# Side-chain preferences of a minibinder against Protein cim

The target was Protein cim, from Enterobacterales. Its binding site comprised an N-terminal helix and a nearby strand, which together presented several isoleucines and valines amid charged side chains.

Target sequence: MIIEKIAEHISMAEAAQDWLRQRGSRVTDIRVFMRRPLLEIACPPAELVQRATRIIERCETGTRSVWIASLNDCQIIWR

Starting design, a helical minibinder of 93 residues: SIVEENLEKWRKLRERVRKSGLSRSDKPMLVIFISVVIGEVEEKGPEAVTDEEYMKLMFKQIEGRLKSKEAKAFLKEFAGLIKEFAKEIKAAQ

This is the structural model for those sequences.
């Protein structure tokens, strides 16, 4: 049901934002990707940096690195 | 098509929400809500959002969770887009 999907995604995003804020990270953007919240952040905490995966993102001007980690069923990215 | 044109309007509204100064509680609520609705229409077609009673219940629940006037204004704008879509779909049948 749409309402249940929204509630689940909101709960996941709120938990992730709280965790990140407590560790000095700032959420700069939020989207939904692959049916999960995707949070872009500034100042990633060491706990996420240590377990992040680097991926290559294609863009109009070439390629760039994006780091990704999972947190509370959200995807967290930074550049 | 009617569906594609309306989905694009909803994506543009979502972008305005993303770039707004909404709080860290209101902004995710709206971005996620609009995104889930877009996904349902993409996956299941327009009937995902044409049940008026279900949509009214859903919008009322979302409204009750929003805190700012700006967030509620975005929600009202999205509700208008959904009503327009439902009318266009019914007229095309």
């Amino acid at each position: 049901m749409i309402i249940e999907k929204i509630a689940e995604h909101i709960s996941m995003a709120e938990a992730a934002q709280d965790w990140l804020r407590q560790r000095g990270s700032r959420v700069t953007d939020i989207r939904v990707f692959m049916r999960r919240p995707l949070l872009e952040i500034a100042c990633p905490p060491a706990e996420l940096v240590q377990r992040a995966t680097r991926i290559i993102e294609r863009c109009e001007t070439g390629t760039r690195s994006v780091w990704i980690a999972s947190l509370n069923d959200c995807q967290i990215i930074w550049r | 098509s009617i569906v594609e044109e309306n989905l694009e309007k909803w994506r543009k509204l979502r972008e305005r929400v993303r770039k707004s100064g909404l709080s860290r509680s209101d902004k995710p609520m709206l971005v996620i809500f609009i995104s889930v609705v877009i996904g349902e229409v993409e996956e299941k077609g327009p009937e995902a959002v044409t049940d008026e009673e279900y949509m009214k219940l859903m919008f009322k629940q979302i409204e009750g969770r929003l805190k700012s006037k700006e967030a509620k204004a975005f929600l009202k704008e999205f509700a208008g887009l959904i009503k327009e879509f439902a009318k266009e779909i019914k007229a095309a049948q």

At the outset, the binder's second helix lay against Ile6 and Ile10 of the target helix and Ile30 and Val32 of the target strand. Its fourth helix covered target Met1, Ile2 and Ile3, and its first helix reached target Asp29 and Arg31. All structures and binding outcomes described here were computed predictions, not measurements. Each mutant was made from, and compared with, the best design so far, termed the template. Residues belong to the binder unless assigned to the target.

1. With isoleucine in place of Pro28, in the second helix, predicted binding was about equivalent to that of the starting template. Both side chains rested against target Ile30, so one nonpolar contact replaced another. Nearby, Arg24 met target Gln17 and no longer held its charge close to target Arg21. The edit was not retained.

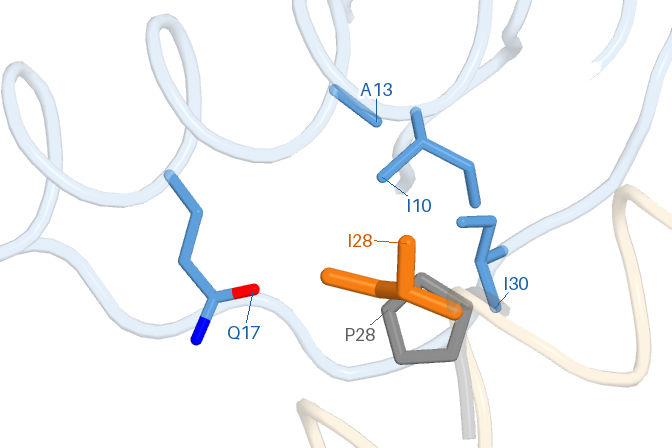
Isoleucine in place of Pro28 near target Ile10, Ala13, Gln17 and Ile30, with the old side chain gray, the new one orange and the target's residues blue. Dashes in these pictures mark polar contacts in a single prediction; the text follows the consensus of the predictions, so the two can differ.

2. Tyrosines in place of Arg18 and Met29 were predicted to be unfavorable for binding the target. In the first helix, Tyr18 still lay against target Arg31 but, being uncharged, could not reproduce the salt bridge from Arg18 to target Asp29. In the second helix, Tyr29 met target Ile10 as methionine had. The lost salt bridge was a plausible cause, although the two edits were not separated, and neither was kept.

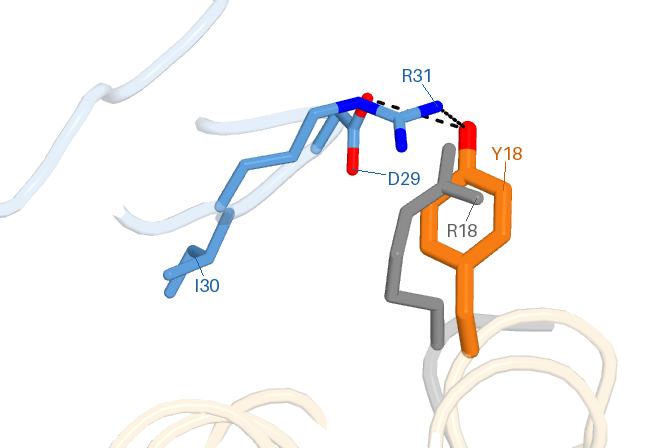
Tyrosine in place of Arg18, beside target Asp29, Ile30 and Arg31.

3. Glutamine in place of Arg18, with leucine in place of Met29, probably impaired binding, according to the prediction. Gln18 formed hydrogen bonds to target Asp29 and the backbone of target Ile30, while Leu29 preserved the contact with target Ile10. Neutral hydrogen bonds may have been a poor exchange for a charge pair and the packing against target Arg31, though leucine could also have contributed. The template was unchanged.

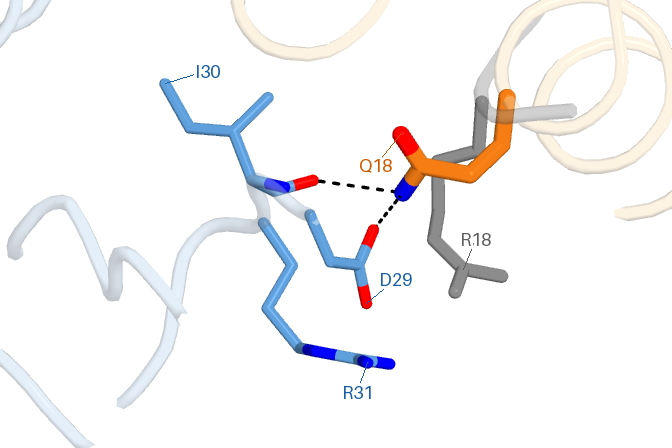
Glutamine in place of Arg18, with target Asp29, Ile30 and Arg31.

4. Tyrosine in place of Arg18, combined with tryptophan in place of Leu57, weakened predicted affinity for the target. Leu57, in the fourth helix, had made no consistent target contact, whereas Arg18 had paired with target Asp29. The mutant could not be placed reliably on the target, so no new contacts were available to explain the result, and it was set aside.

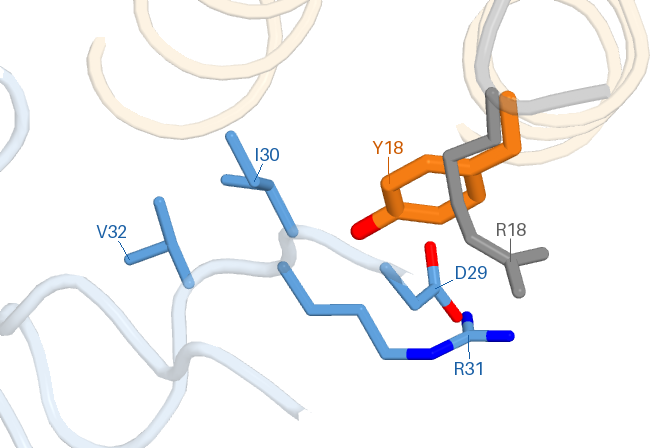
Tyrosine in place of Arg18, shown with target Asp29 through Val32.

5. This mutant had isoleucine in place of Arg24 and leucine in place of Arg65. Relative to the template, its computed affinity was lowered. Arg24, in the second helix, had lain against target Arg21, bringing two positive charges together. Isoleucine removed that pairing but only grazed target Gln17 and Arg21. Position 65, in the fourth helix, had no persistent target contact with either side chain. The contacts did not establish which edit was responsible, and both were dropped.

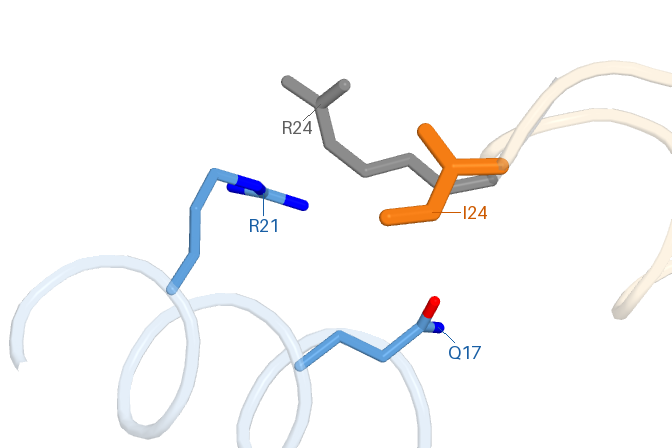
Isoleucine in place of Arg24, near target Gln17 and Arg21.

6. Carrying leucine in place of Ile32, the binder was predicted to bind worse than the template. Ile32 had projected from the second helix onto target His9, Ile10 and Val32, spanning helix and strand. Leucine is similarly hydrophobic but branches farther from the backbone, so shape may have mattered here. That reading was tentative, because the mutant's position on the target was uncertain. Ile32 was retained.

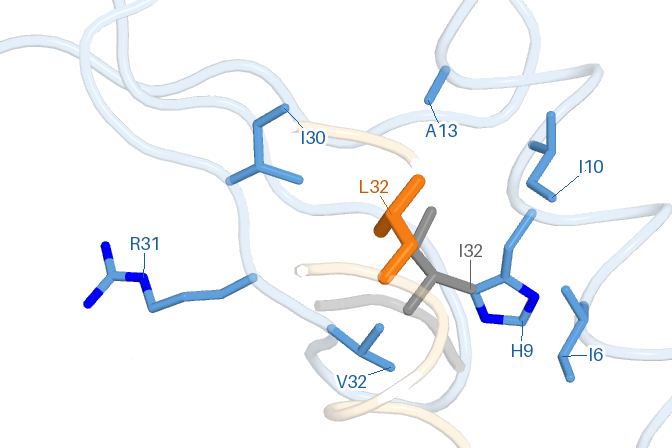
Leucine in place of Ile32, with target residues including Ile6, His9, Ile10 and Val32.

7. With methionine in place of Arg24, predicted binding was far stronger than that of the template. The like-charge pairing with target Arg21 disappeared, and Met24 settled against target Ile30. Ile32 and Ile62 also gained contacts with target Ile6. A flexible, uncharged side chain probably both relieved repulsion and extended the nonpolar interface along the strand. This mutant became the template.

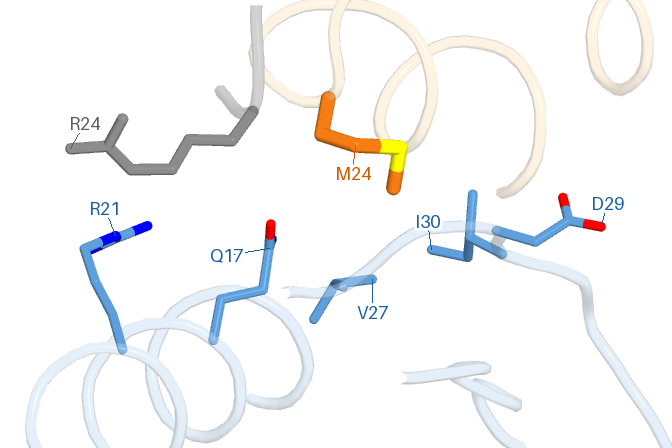
Methionine in place of Arg24, with target Gln17, Arg21, Val27, Asp29 and Ile30.

8. Tyrosine in place of Phe33, in the second helix, had essentially no predicted effect on binding to the target. Either ring lay against target Ile6, and the added hydroxyl found no hydrogen-bond partner on the target. Gln61 gained a contact with target Ile3 without evident benefit, and the template stood.

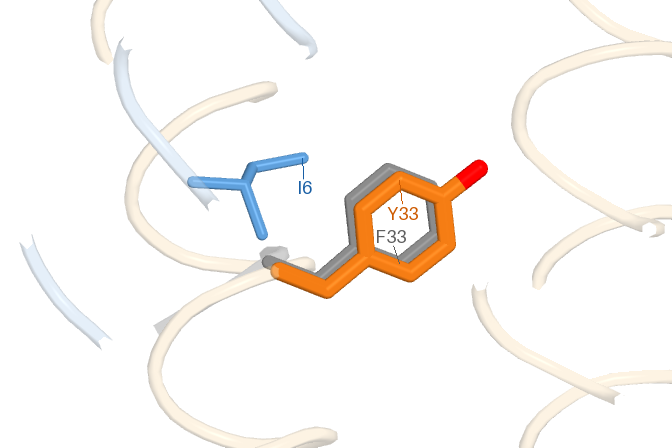
Tyrosine in place of Phe33, beside target Ile6.

9. Alanine in place of Phe33 probably improved binding, as modelled. Despite its size, alanine still touched target Ile6. In the fourth helix, Tyr54 and Leu57 gained contacts with target Ile3, and Met58 reached target Ile6 while Ile62 lost it. Removing a rigid aromatic ring may have allowed this helix to sit better against the target's N-terminal end. The edit was carried forward.

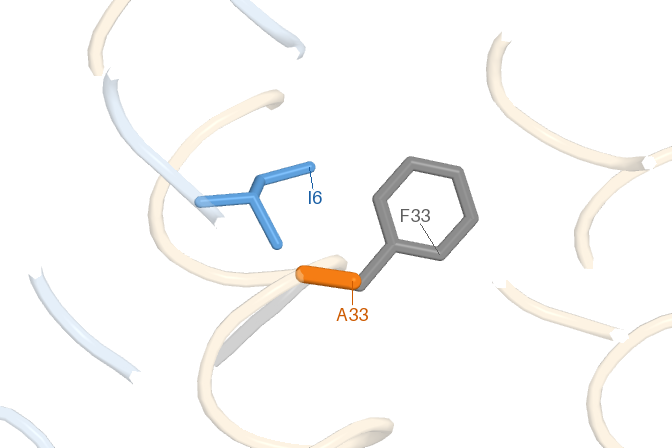
Alanine in place of Phe33, beside target Ile6.

10. Glutamate in place of Ala79 left predicted affinity for the target much as it was. Neither residue made a lasting target contact from this position in the fifth helix, so the new charge presumably had little to act upon. Tyr54 ceased to pack against target Ile2, at no apparent cost. The edit was not adopted.

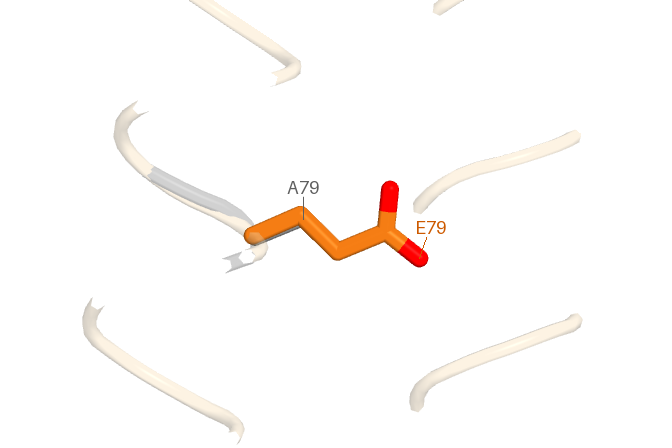
Glutamate in place of Ala79, with no target residue near enough to be drawn.

11. Lysine in place of Arg18 was paired with glycine in place of Met58. Relative to the template, expected affinity was lowered. Lysine kept the positive charge but not the salt bridge, merely brushing target Asp29, Ile30 and Arg31. Met58 had covered target Ile2, Ile3 and Ile6, whereas glycine, which also tends to destabilize helices, scarcely reached target Ile3. Elsewhere, contacts formed with target Ile2 and His9 while others with target Ile30 and Arg31 were lost. Either edit could have accounted for the decline, and neither was kept.

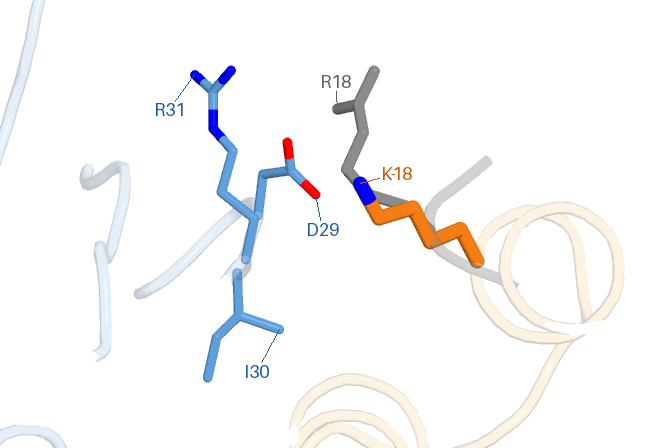
Lysine in place of Arg18, near target Asp29, Ile30 and Arg31.

12. Carrying isoleucine in place of Pro28 and valine in place of Met29, the binder was expected to bind better than the template. The new residues kept their predecessors' partners, target Ile30 and Ile10 respectively. Around them, Met24 added contacts with target Thr28 and Asp29, and Ile32 with target Pro37, while Arg18, Lys27 and Val36 each gave up some packing. The pair may have reseated the second helix along the strand. Ile28 alone had been neutral, but on an earlier template, so the gain could not be assigned to valine alone. Both edits entered the template.

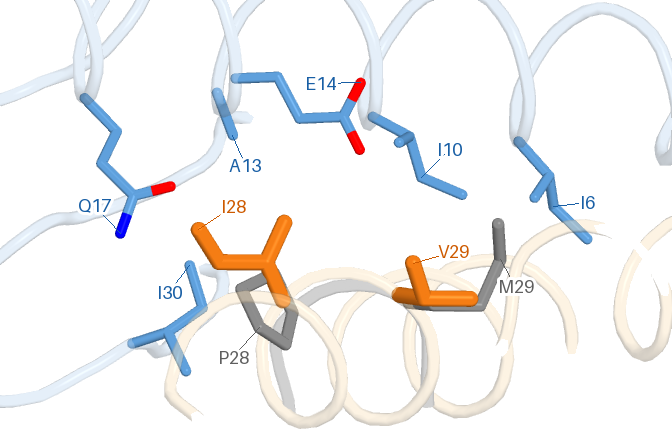
Isoleucine in place of Pro28 and valine in place of Met29, with target residues including Ile10 and Ile30.

13. With tryptophan in place of Met24, modelled binding was weaker than that of the template. Tryptophan touched the same stretch of target strand, Val27 through Ile30, and added a hydrogen bond to the backbone of target Val27. The contacts therefore did not explain the loss, although the large, rigid ring may have been harder to accommodate. Met24 was retained.

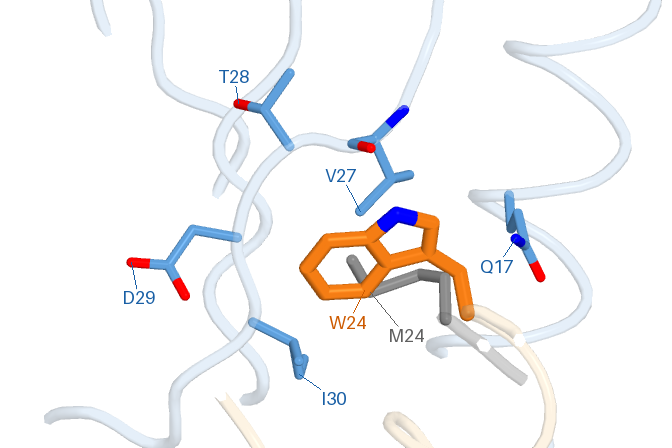
Tryptophan in place of Met24, with target Gln17 and Val27 through Ile30.

14. Methionine in place of Ala33, together with glutamate in place of Gly80, had no appreciable effect on predicted binding. Met33 met target Ile6 as alanine had, position 80 in the fifth helix remained without a regular partner, and Arg65 lost a contact with target Ala7. Unless the edits offset each other, position 33 could apparently accept a longer side chain that was flexible. The template did not change.

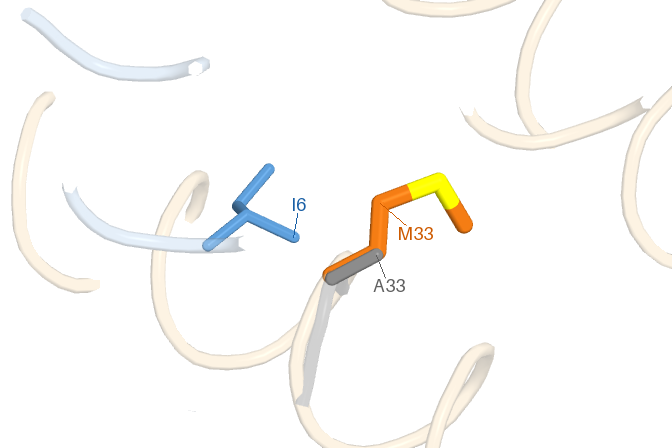
Methionine in place of Ala33, beside target Ile6.

15. Tyrosine in place of Ser35, with leucine in place of Ala48, was predicted to make little or no difference to binding. In the second helix, Tyr35 kept serine's contact with target Val32, reached target Pro37 and formed a hydrogen bond to target His9. In the third, Leu48 lay against target Ile2, which alanine had only skimmed. Val31 lost its contact with target Arg31. The added contacts thus brought no evident net advantage, and the pair was not carried forward.

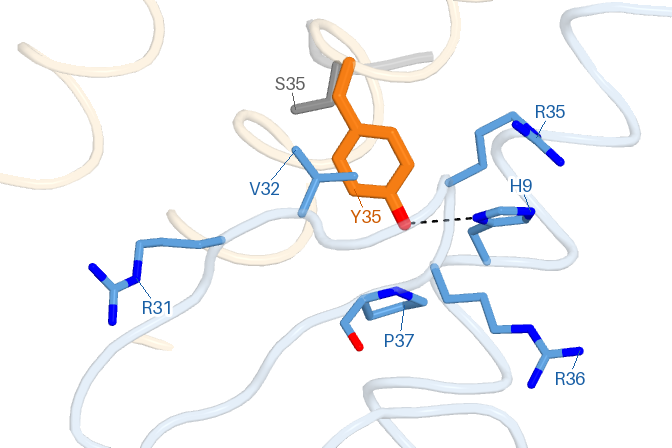
Tyrosine in place of Ser35, with target residues including His9, Val32 and Pro37.

16. Glutamate in place of Leu57 left computed affinity for the target about where it stood. Both residues contacted target Ile3. The methylene groups of glutamate may have supplied enough nonpolar surface while its charge remained exposed to solvent. The template kept leucine.

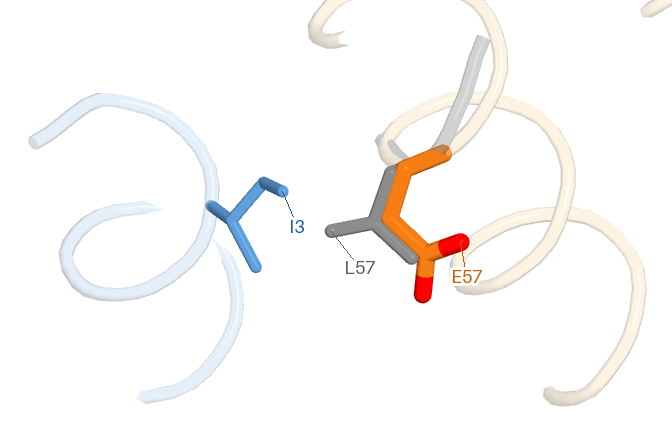
Glutamate in place of Leu57, beside target Ile3.

17. This mutant had isoleucine in place of Met24. Relative to the template, its predicted affinity was neither clearly raised nor lowered. Isoleucine preserved the contacts with target Val27 and Asp29 but not those with target Thr28 and Ile30, suggesting that partial coverage of the strand sufficed. The decline in mutant 5 might therefore have reflected the accompanying Leu65 or the different template. Methionine stayed.

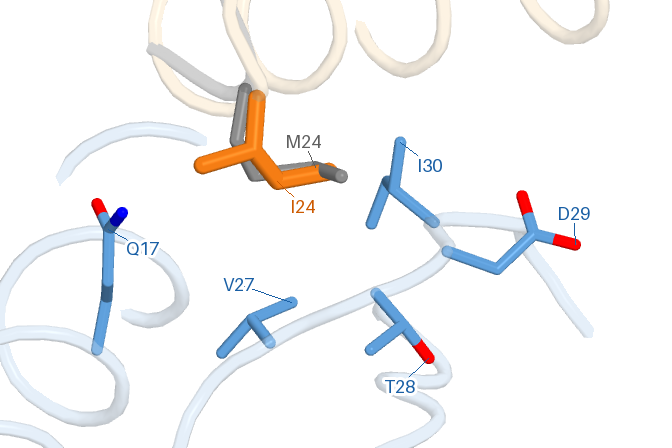
Isoleucine in place of Met24, with target Gln17 and Val27 through Ile30.

The best design overall was mutant 12, with methionine in place of Arg24, isoleucine in place of Pro28, valine in place of Met29 and alanine in place of Phe33. It was predicted to bind far better than the starting design, and its interface was modelled with confidence.

Final sequence: SIVEENLEKWRKLRERVRKSGLSMSDKIVLVIAISVVIGEVEEKGPEAVTDEEYMKLMFKQIEGRLKSKEAKAFLKEFAGLIKEFAKEIKAAQ

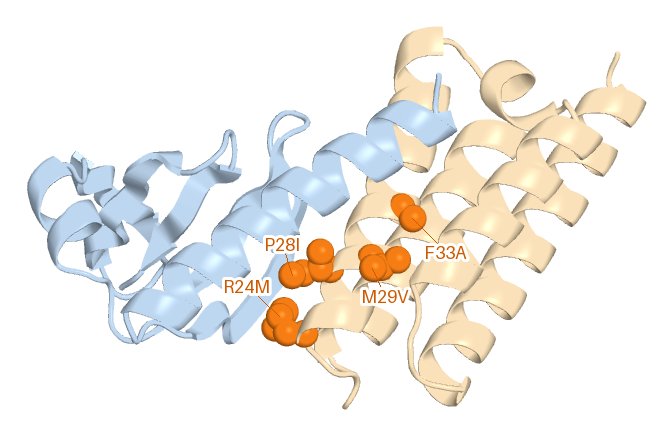
The whole final complex, with the target pale blue, the binder pale orange and the side chains that differ from the start as orange spheres.

Taken together, the predictions favored a nonpolar second helix spanning the target's helix and strand. Ile28 and Val31 met target Ile30, Val29 and Ile32 met target Ile10, and Ala33 and Val36 met target Ile6. From the fourth helix, Tyr54 formed hydrogen bonds to the backbone of target Ile2 and Ile3, and Met58 covered target Ile3 and Ile6. Salt bridges joined Arg18, Glu40 and Glu43 to target Asp29, Lys5 and Arg35 respectively, although of these only Arg18 was varied.

The preferred side chains were methionine or, on the final template, isoleucine at position 24, the branched pair Ile28 and Val29, isoleucine at 32, and alanine or possibly methionine at 33. The predictions argued against arginine or tryptophan at 24, leucine at 32 and an aromatic ring at 33. They also supported keeping Arg18 and Met58, with the caveat that these were only ever replaced alongside another edit. Positions 35, 48, 79 and 80 tolerated the edits tried, as position 57 tolerated glutamate, but none of these brought a gain in predicted binding.